The target was a DUF1990 domain-containing protein, possibly just one domain of it. Its binding site combined one face of a helix with neighbouring strands and loops, and was rich in charged side chains, especially arginines.

Target sequence: MRDLNYPEEGGTRRTPLPPGYHHLREELPLGHGRAVLTAAGEAITTFRMHRAAGTKIRSDAPRAAPGVHVEVSLGFGPLRLRAPCTVVWTVAEENRVGFGYGARQGHPECGEESFVAELRADGSVWFTVTAFSRPARTITRLGGPLVPVFQRQYVRHLGRTLRRLVNRP

Starting nanobody (VHH): ELQLVESGGGLVQAGGSLTVSCAASGFSSSGFAQHWSRQAPGKERELVATIFSDGDILYADTVKGRFTISRDNAKNTLYLQMNSLKPEDTAMYYCARAPPPTPFGLYWGQGTQVTVSG

Modelled complex:
């Protein structure tokens, strides 16, 4: 894609993750059964999970699809930081649903992140975040080794938020 | 034979109101998110509003306070009430929802034109 700030498009879909980046993989149980997978897939692919976790989302479409632009805004008022992304892949299989998006020019990081819910053979539903990233701007470069710690906490917050959403009446 | 049929579009003066609707056939009467989007000439399609499966609602910033999304599950119909219309609201309005059996895709209607003059 001409607007991505990294060359390894779709890298979160492949193993191993690209060298030269920080790698992250977090898994969180969501519950059991098809209804939980369905609710998770809706929340993931409509960006409801991200919004409920406290980020502002602007997107070109109501649901993730390859090529959809997604802008994540953090902050308040005129001091808003923007993190522009493009959806690079989706999955919508019987037991797996989710998407991956990649950073565009202007994003604090270079890299890709994916969000997938899966119904496993034992009936449990799991949420997996996979990412490879490195700093693209001075503010994230100055964070040094603390950036991965904060990233992991954010991803865990996304997972807890998703679990709360899918277990509502 | 899935169908989404928008209707109720037309010409309206600035400051006026209009309701568009989307009648569905072949879709579940509930259980999946339902959306309104719009596309003005020469512009990209943009999300206007979503009503989620649990009834929660999301509006685009450009329409908050002026537009109201609602649904009638008995009629399998989605509505968009548009108040305080502006010329920049002129667009083709489309409804969308996931085709059965899964909640993960999008099926689009043909659209209904809303033109705001003045």

In the starting model, the binder's CDR2 lay against target E42, T46, R48 and R51 on the helix, while CDR3 and several framework residues met the loop carrying target P62 and R63. All structures and binding effects here were computed predictions, not experimental findings.

Each design was compared with the reference, meaning the best design up to that point, initially the starting nanobody. All edits were in the binder, and numbering ran sequentially along each chain rather than by an antibody scheme.

## Design 1: A98G and P103E

In the variant with A98G and P103E, the predicted interaction with the target was greatly weakened. In CDR3, A98 had made no steady target contact, while P103 had rested on target T38 and hydrogen-bonded through its backbone to target R63. The variant could not be placed reliably, and this pair alone could not show which edit was responsible.

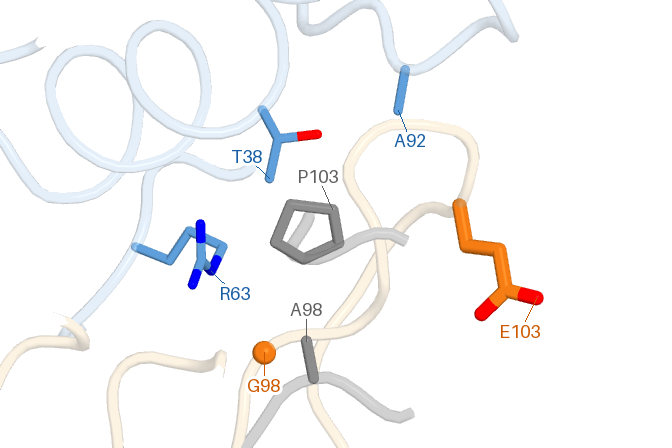
A98G and P103E are laid onto the reference pose near target T38, R63 and A92, with old side chains gray, new ones orange and target residues blue. The close-ups each come from a single predicted structure, whose polar contacts are dashed; only those that persist from model to model count as bonds in the text.

## Design 2: S53I and L106H

S53I with L106H seemed to diminish predicted affinity sharply. S53 in CDR2 had hydrogen-bonded to target E42, and L106 in CDR3 had lain against target P62 and R63. No dependable binding mode emerged. Isoleucine lacks a hydroxyl and histidine is more polar than leucine, so either edit could have contributed.

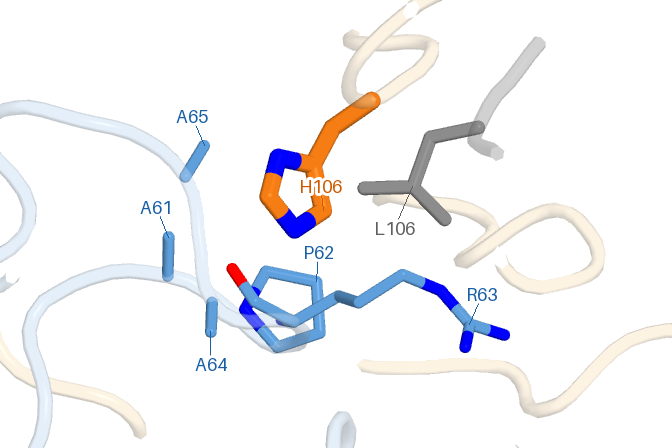
L106H is shown beside the target stretch from A61 to A65, including P62 and R63.

## Design 3: S53A

Put simply, S53A was predicted to make the binder stick far less tightly. The edit removed only the hydroxyl that had bonded to target E42, yet the binder's placement became uncertain. Alanine adds no bulk, so the missing hydrogen bond was a likelier cause than crowding.

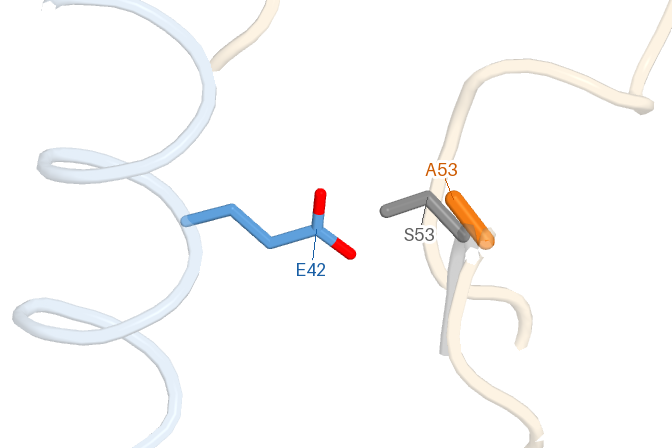
S53A is shown with target E42.

## Design 4: A33K and L58Q

For the A33K and L58Q variant, computed affinity declined steeply. A33 in CDR1 had touched target E42 and bonded to it through the backbone, while L58 in CDR2 had leaned on target R51. The model found no convincing complex. Lysine may have been too long for its space, or glutamine a poor substitute for leucine's nonpolar surface.

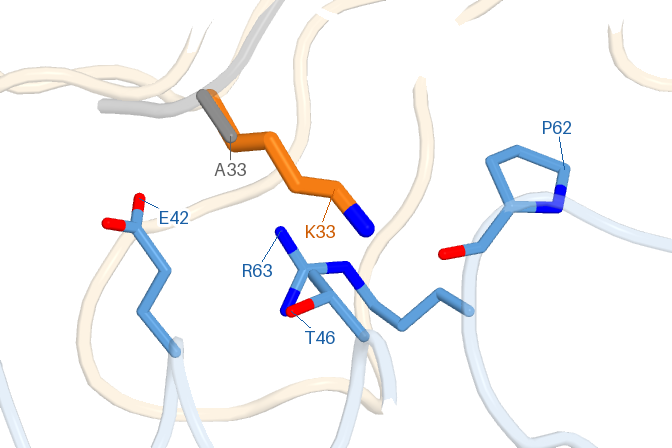
A33K is laid onto the reference pose among target E42, T46, P62 and R63.

## Design 5: A98G

A98G alone, when placed in the reference, shifted predicted binding very unfavorably. A98 had no consistent target partner and the variant had no reliable pose, so contacts did not explain the loss. Glycine may have loosened the base of CDR3. This edit was enough to account for design 1, leaving the effect of P103E open.

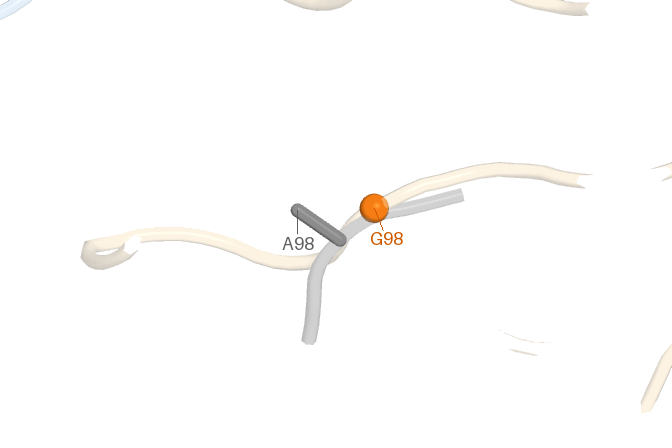
A98G is shown with no target residue close enough to draw.

## Design 6: A33F and G105V

There was reason to expect that A33F with G105V made binding much weaker. A33 had sat against target E42, and G105 in CDR3 had only grazed target R63. The modelled binder no longer settled on the site. Both edits added bulk, and valine could also have restricted a backbone turn that glycine allowed.

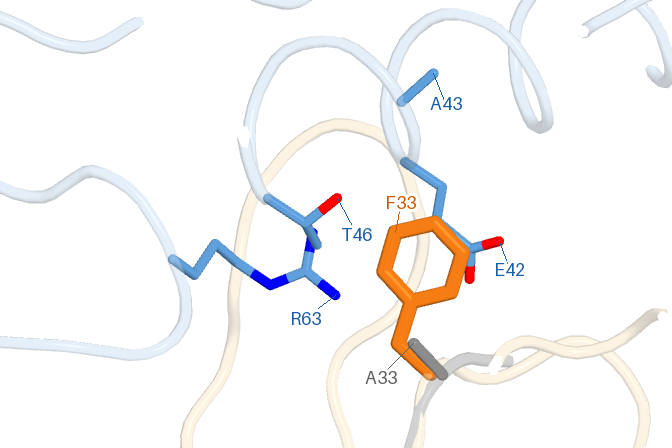
A33F is laid onto the reference pose near target E42, A43, T46 and R63.

## Design 7: L58Y

In the L58Y variant, the modelled interaction was greatly strengthened. Like leucine, tyrosine lay against target R51, and binder F52 gained contact with target E42. An aromatic ring offers arginine a broad face for stacking and cation–π attraction, which plausibly explained the gain. This design became the reference.

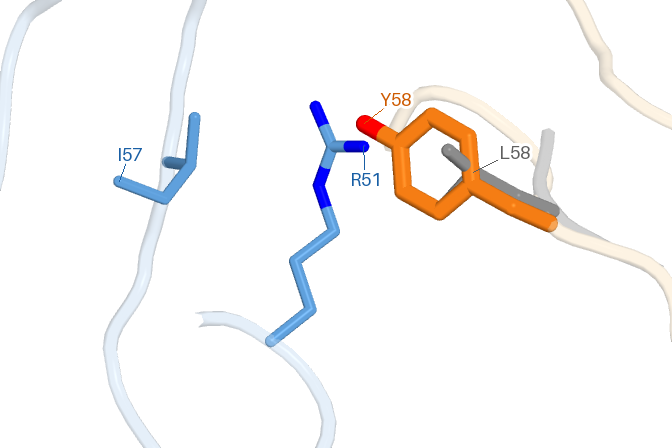
L58Y is shown with target R51 and I57.

## Design 8: Y58I

Y58I seemed to cut predicted affinity substantially. Isoleucine still reached target R51, but target E42 lost both its contact with binder F52 and its hydrogen bond from binder S53. Merely touching the arginine appeared insufficient, and the ring may also have helped seat the rest of CDR2. Y58 was retained.

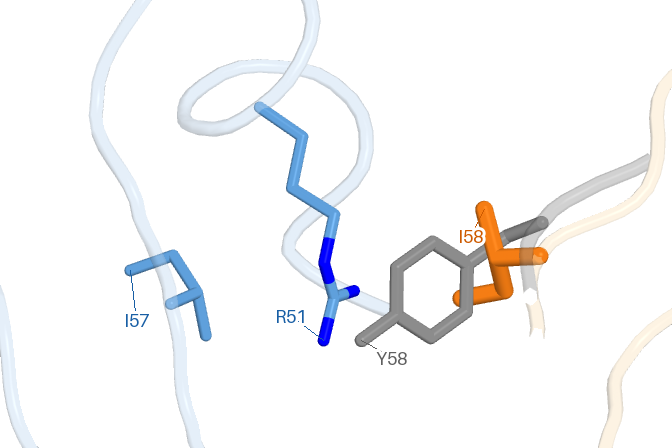
Y58I is shown with target R51 and I57.

## Design 9: D56E and F104Q

D56E with F104Q was predicted to make the binder hold on far less tightly. In CDR2, E56 kept the aspartate's salt bridges to target R48 and R168, though not its packing against R48. In CDR3, F104 had covered target G41, A92 and V97, whereas Q104 found no lasting partner.

Binder A98 gained contact with target R63, but binder P103 lost its backbone bond to that arginine, and binder F52 left target E42 and T46. Removing a ring from a nonpolar patch was a plausible cause, although the edits were not separated.

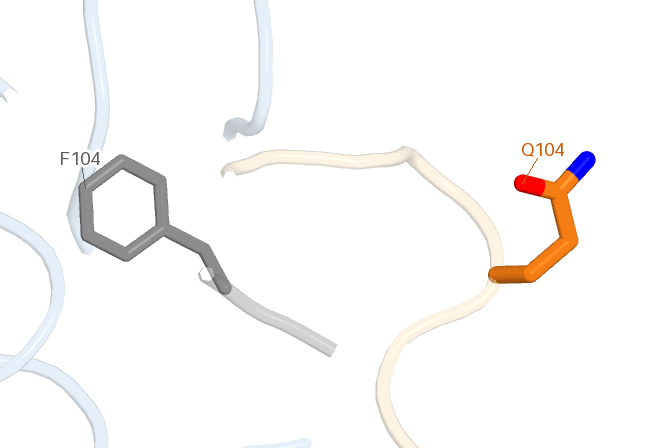
F104Q is shown with the old binder laid onto the new pose and no target residue near enough to draw.

## Design 10: A98G

For A98G, now in the Y58 background, computed affinity declined sharply. Again the alanine had made no steady target contact, and the glycine variant could not be positioned with confidence. The repeat suggested that A98 supported the shape of CDR3 in a way that tyrosine in CDR2 could not make up for.

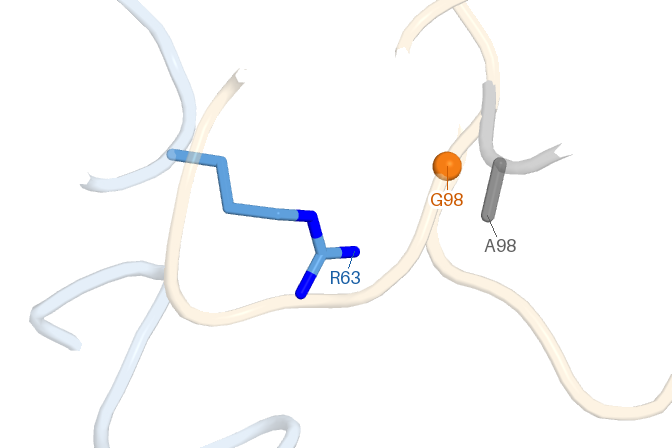
A98G is laid onto the reference pose near target R63.

## Design 11: F52L

Placing F52L in the reference caused a large unfavorable shift in predicted binding. The CDR2 phenylalanine had spanned target E42, T46 and R48, and with leucine no clear pose remained. Hydrophobicity alone was apparently not enough. The flat ring probably fitted the helix surface and its arginine better than a branched side chain did.

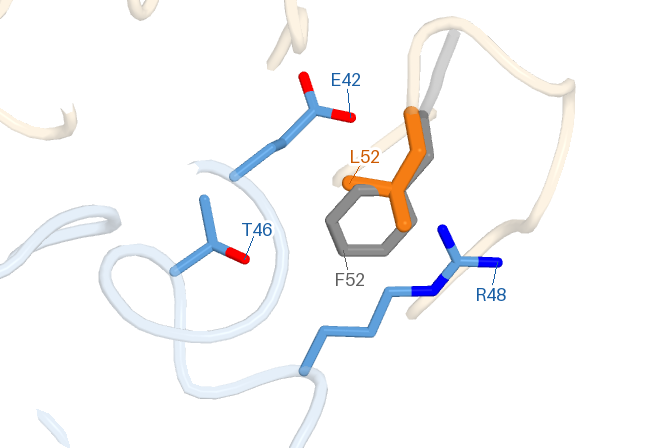
F52L is laid onto the reference pose beside target E42, T46 and R48.

## Design 12: S53I

There was reason to expect that S53I on its own made binding much weaker. Isoleucine could not supply serine's side-chain hydrogen bond to target E42, and the complex became uncertain. Both a smaller and a larger nonpolar residue had now fared badly here, pointing to the hydroxyl.

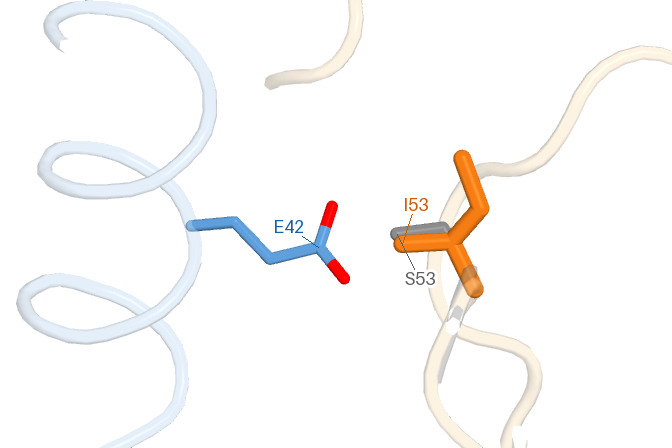
S53I is shown with target E42.

## Design 13: A33S and P103E

In the variant with A33S and P103E, the predicted interaction was strengthened by a wide margin. A33 had touched target E42 and made a backbone bond to it, whereas S33 only brushed target E42 and T46. E103 gave up proline's contact with target T38 but kept the backbone bond to target R63.

Elsewhere, binder S53 added a backbone hydrogen bond to target E42, binder Y58 hydrogen-bonded to target R51, and binder A98 met target R63. Binder F52, D56 and F104 lost packing against target T46, R48 and G41, respectively. The gain may have come from this resettling toward hydrogen bonds, but neither edit could be credited alone. Both were carried into the new reference.

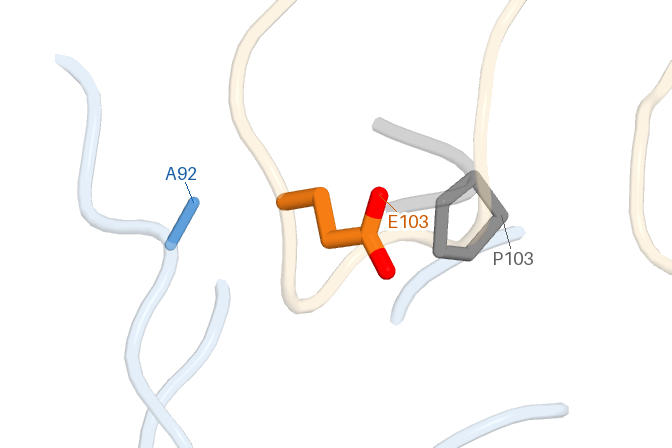
P103E is shown near target A92, with the old binder laid onto the new pose.

## Design 14: S53G

S53G seemed to diminish modelled affinity severely. S53 had held target E42 through both backbone and side chain, and the glycine variant lacked a trustworthy pose. A backbone still able to donate a hydrogen bond apparently could not replace the hydroxyl, and extra flexibility may have added to the cost.

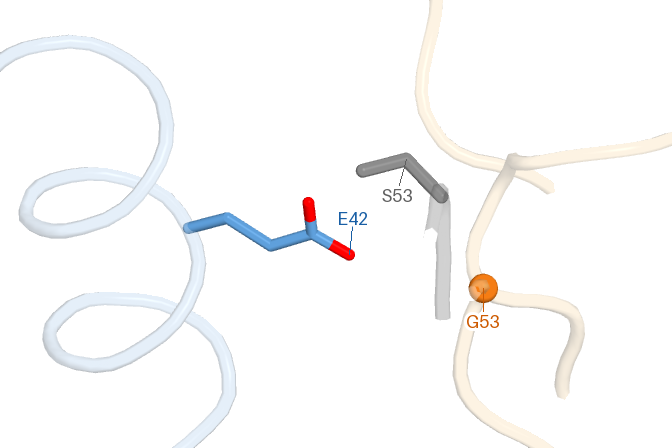
S53G is shown with target E42.

## Design 15: S33Y and L106W

Put simply, S33Y with L106W was expected to make the binder stick much less tightly. S33 had lightly touched target E42 and T46, and L106 had rested on target P62. With two large rings in their places, the model gave no assured fit. Crowding at either position was a reasonable explanation.

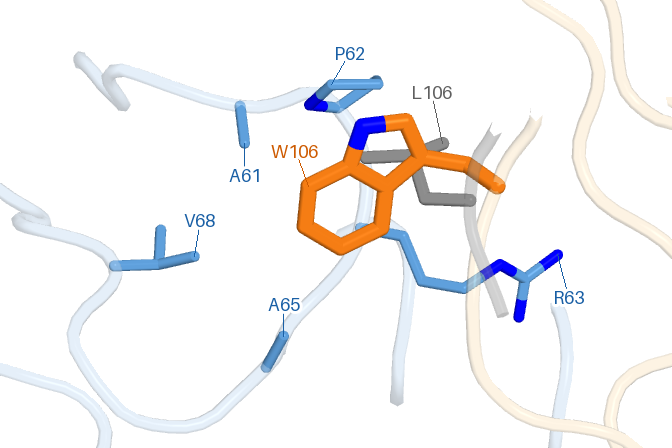
L106W is shown among target A61, P62, R63, A65 and V68.

## Design 16: D56E and F104W

For the D56E and F104W variant, predicted affinity held roughly steady. E56 lay against target R48 but lost the salt bridges to target R48 and R168, while W104 kept phenylalanine's contact with target A92. Binder E44 gained a salt bridge to target R58, and binder G105 a backbone bond to target R63.

Gains may have offset losses. The contrast with design 9 suggested that position 104 suited an aromatic residue, although the backgrounds differed. Neither edit was carried forward.

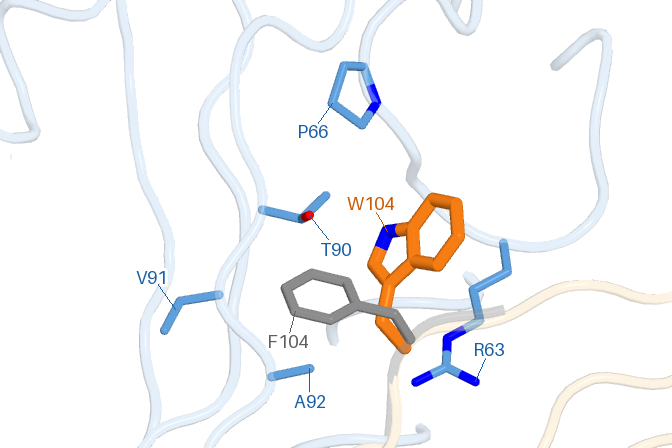
F104W is shown with target R63, P66, T90, V91 and A92.

## Design 17: S53K and G105E

S53K and G105E, when placed in the reference, shifted computed binding strongly for the worse. S53 had bonded to target E42 and G105 had skimmed target R63. Each new charge was opposite to that of its target neighbour, yet no credible pose resulted. Charge matching probably could not compensate for long side chains in small spaces, though the loss of serine alone might have sufficed.

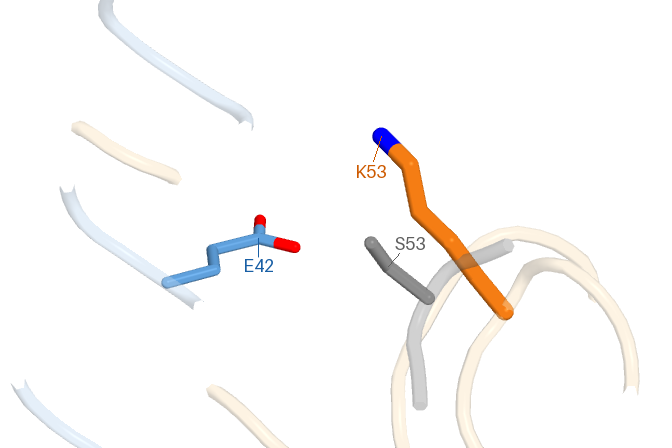
S53K is shown with target E42.

## Design 18: P101E and G105S

There was reason to expect that P101E with G105S made binding far weaker. P101 in CDR3 had nestled among target T38, G41, E42 and V97, with a backbone bond to target R63, which binder G105 had just reached. Neither replacement made a steady contact.

Binder A98 and P99 also lost their hold on target R63, and binder T102 left target E93. New hydrogen bonds from binder S33 to target E42 and R63, and contact between binder F104 and target G41, did not compensate. A flexible acid probably suited the space beside target E42 poorly, but G105S may have shared the blame.

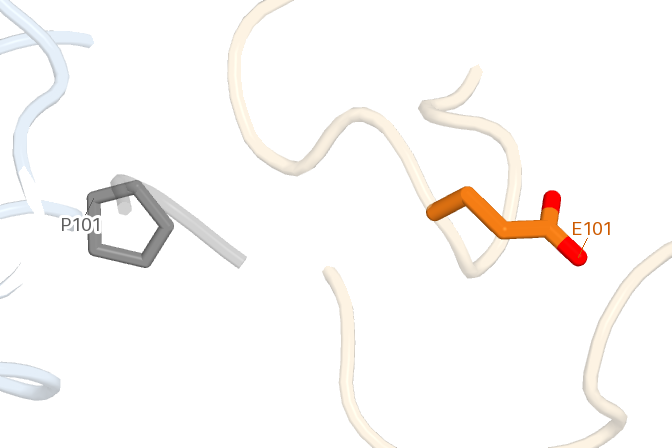
P101E is shown with the old binder laid onto the new pose and no target residue within drawing range.

## Final design and interface preferences

Design 13 was the best overall. It carried A33S, L58Y and P103E, and was predicted to bind far better than the starting nanobody.

Final sequence: ELQLVESGGGLVQAGGSLTVSCAASGFSSSGFSQHWSRQAPGKERELVATIFSDGDIYYADTVKGRFTISRDNAKNTLYLQMNSLKPEDTAMYYCARAPPPTEFGLYWGQGTQVTVSG

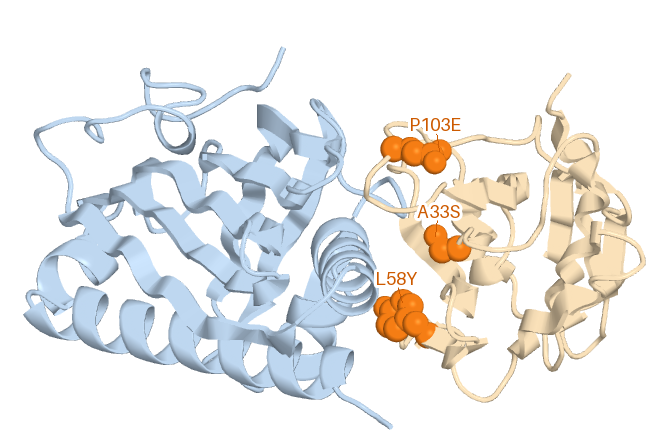
The final complex is shown with the target pale blue, the binder pale orange and the side chains changed by A33S, L58Y and P103E as orange spheres.

The predictions most clearly favored three CDR2 residues, each supported by single edits: phenylalanine at 52 against target E42 and R48, serine at 53 bonding to target E42, and tyrosine at 58 against target R51. Binder acids complemented the basic surface around them, with D54 and D56 pairing with target R48, D56 also with target R168, and framework E46 and D61 with target R58 and K56. Of these acids, only D56 was varied, and only to glutamate.

In CDR3, the predictions favored alanine at 98 and a loop shape that presented the backbone of binder P99, P101 and E103 to target R63. Paired edits suggested, less firmly, proline at 101, an aromatic at 104 near target A92, glycine at 105 and a small residue at CDR1 position 33. Binder H35, L47, L106 and W108 surrounded target P62 in both the starting and final models.

The changes to avoid, according to the predictions, were removing the hydroxyl at binder position 53, trading the rings at 52 or 58 for aliphatic side chains, and putting glycine at 98. Large residues at 33, glutamine at 104 and the replacements tried at 101, 105 and 106 were also disfavored, though each was seen only alongside another edit.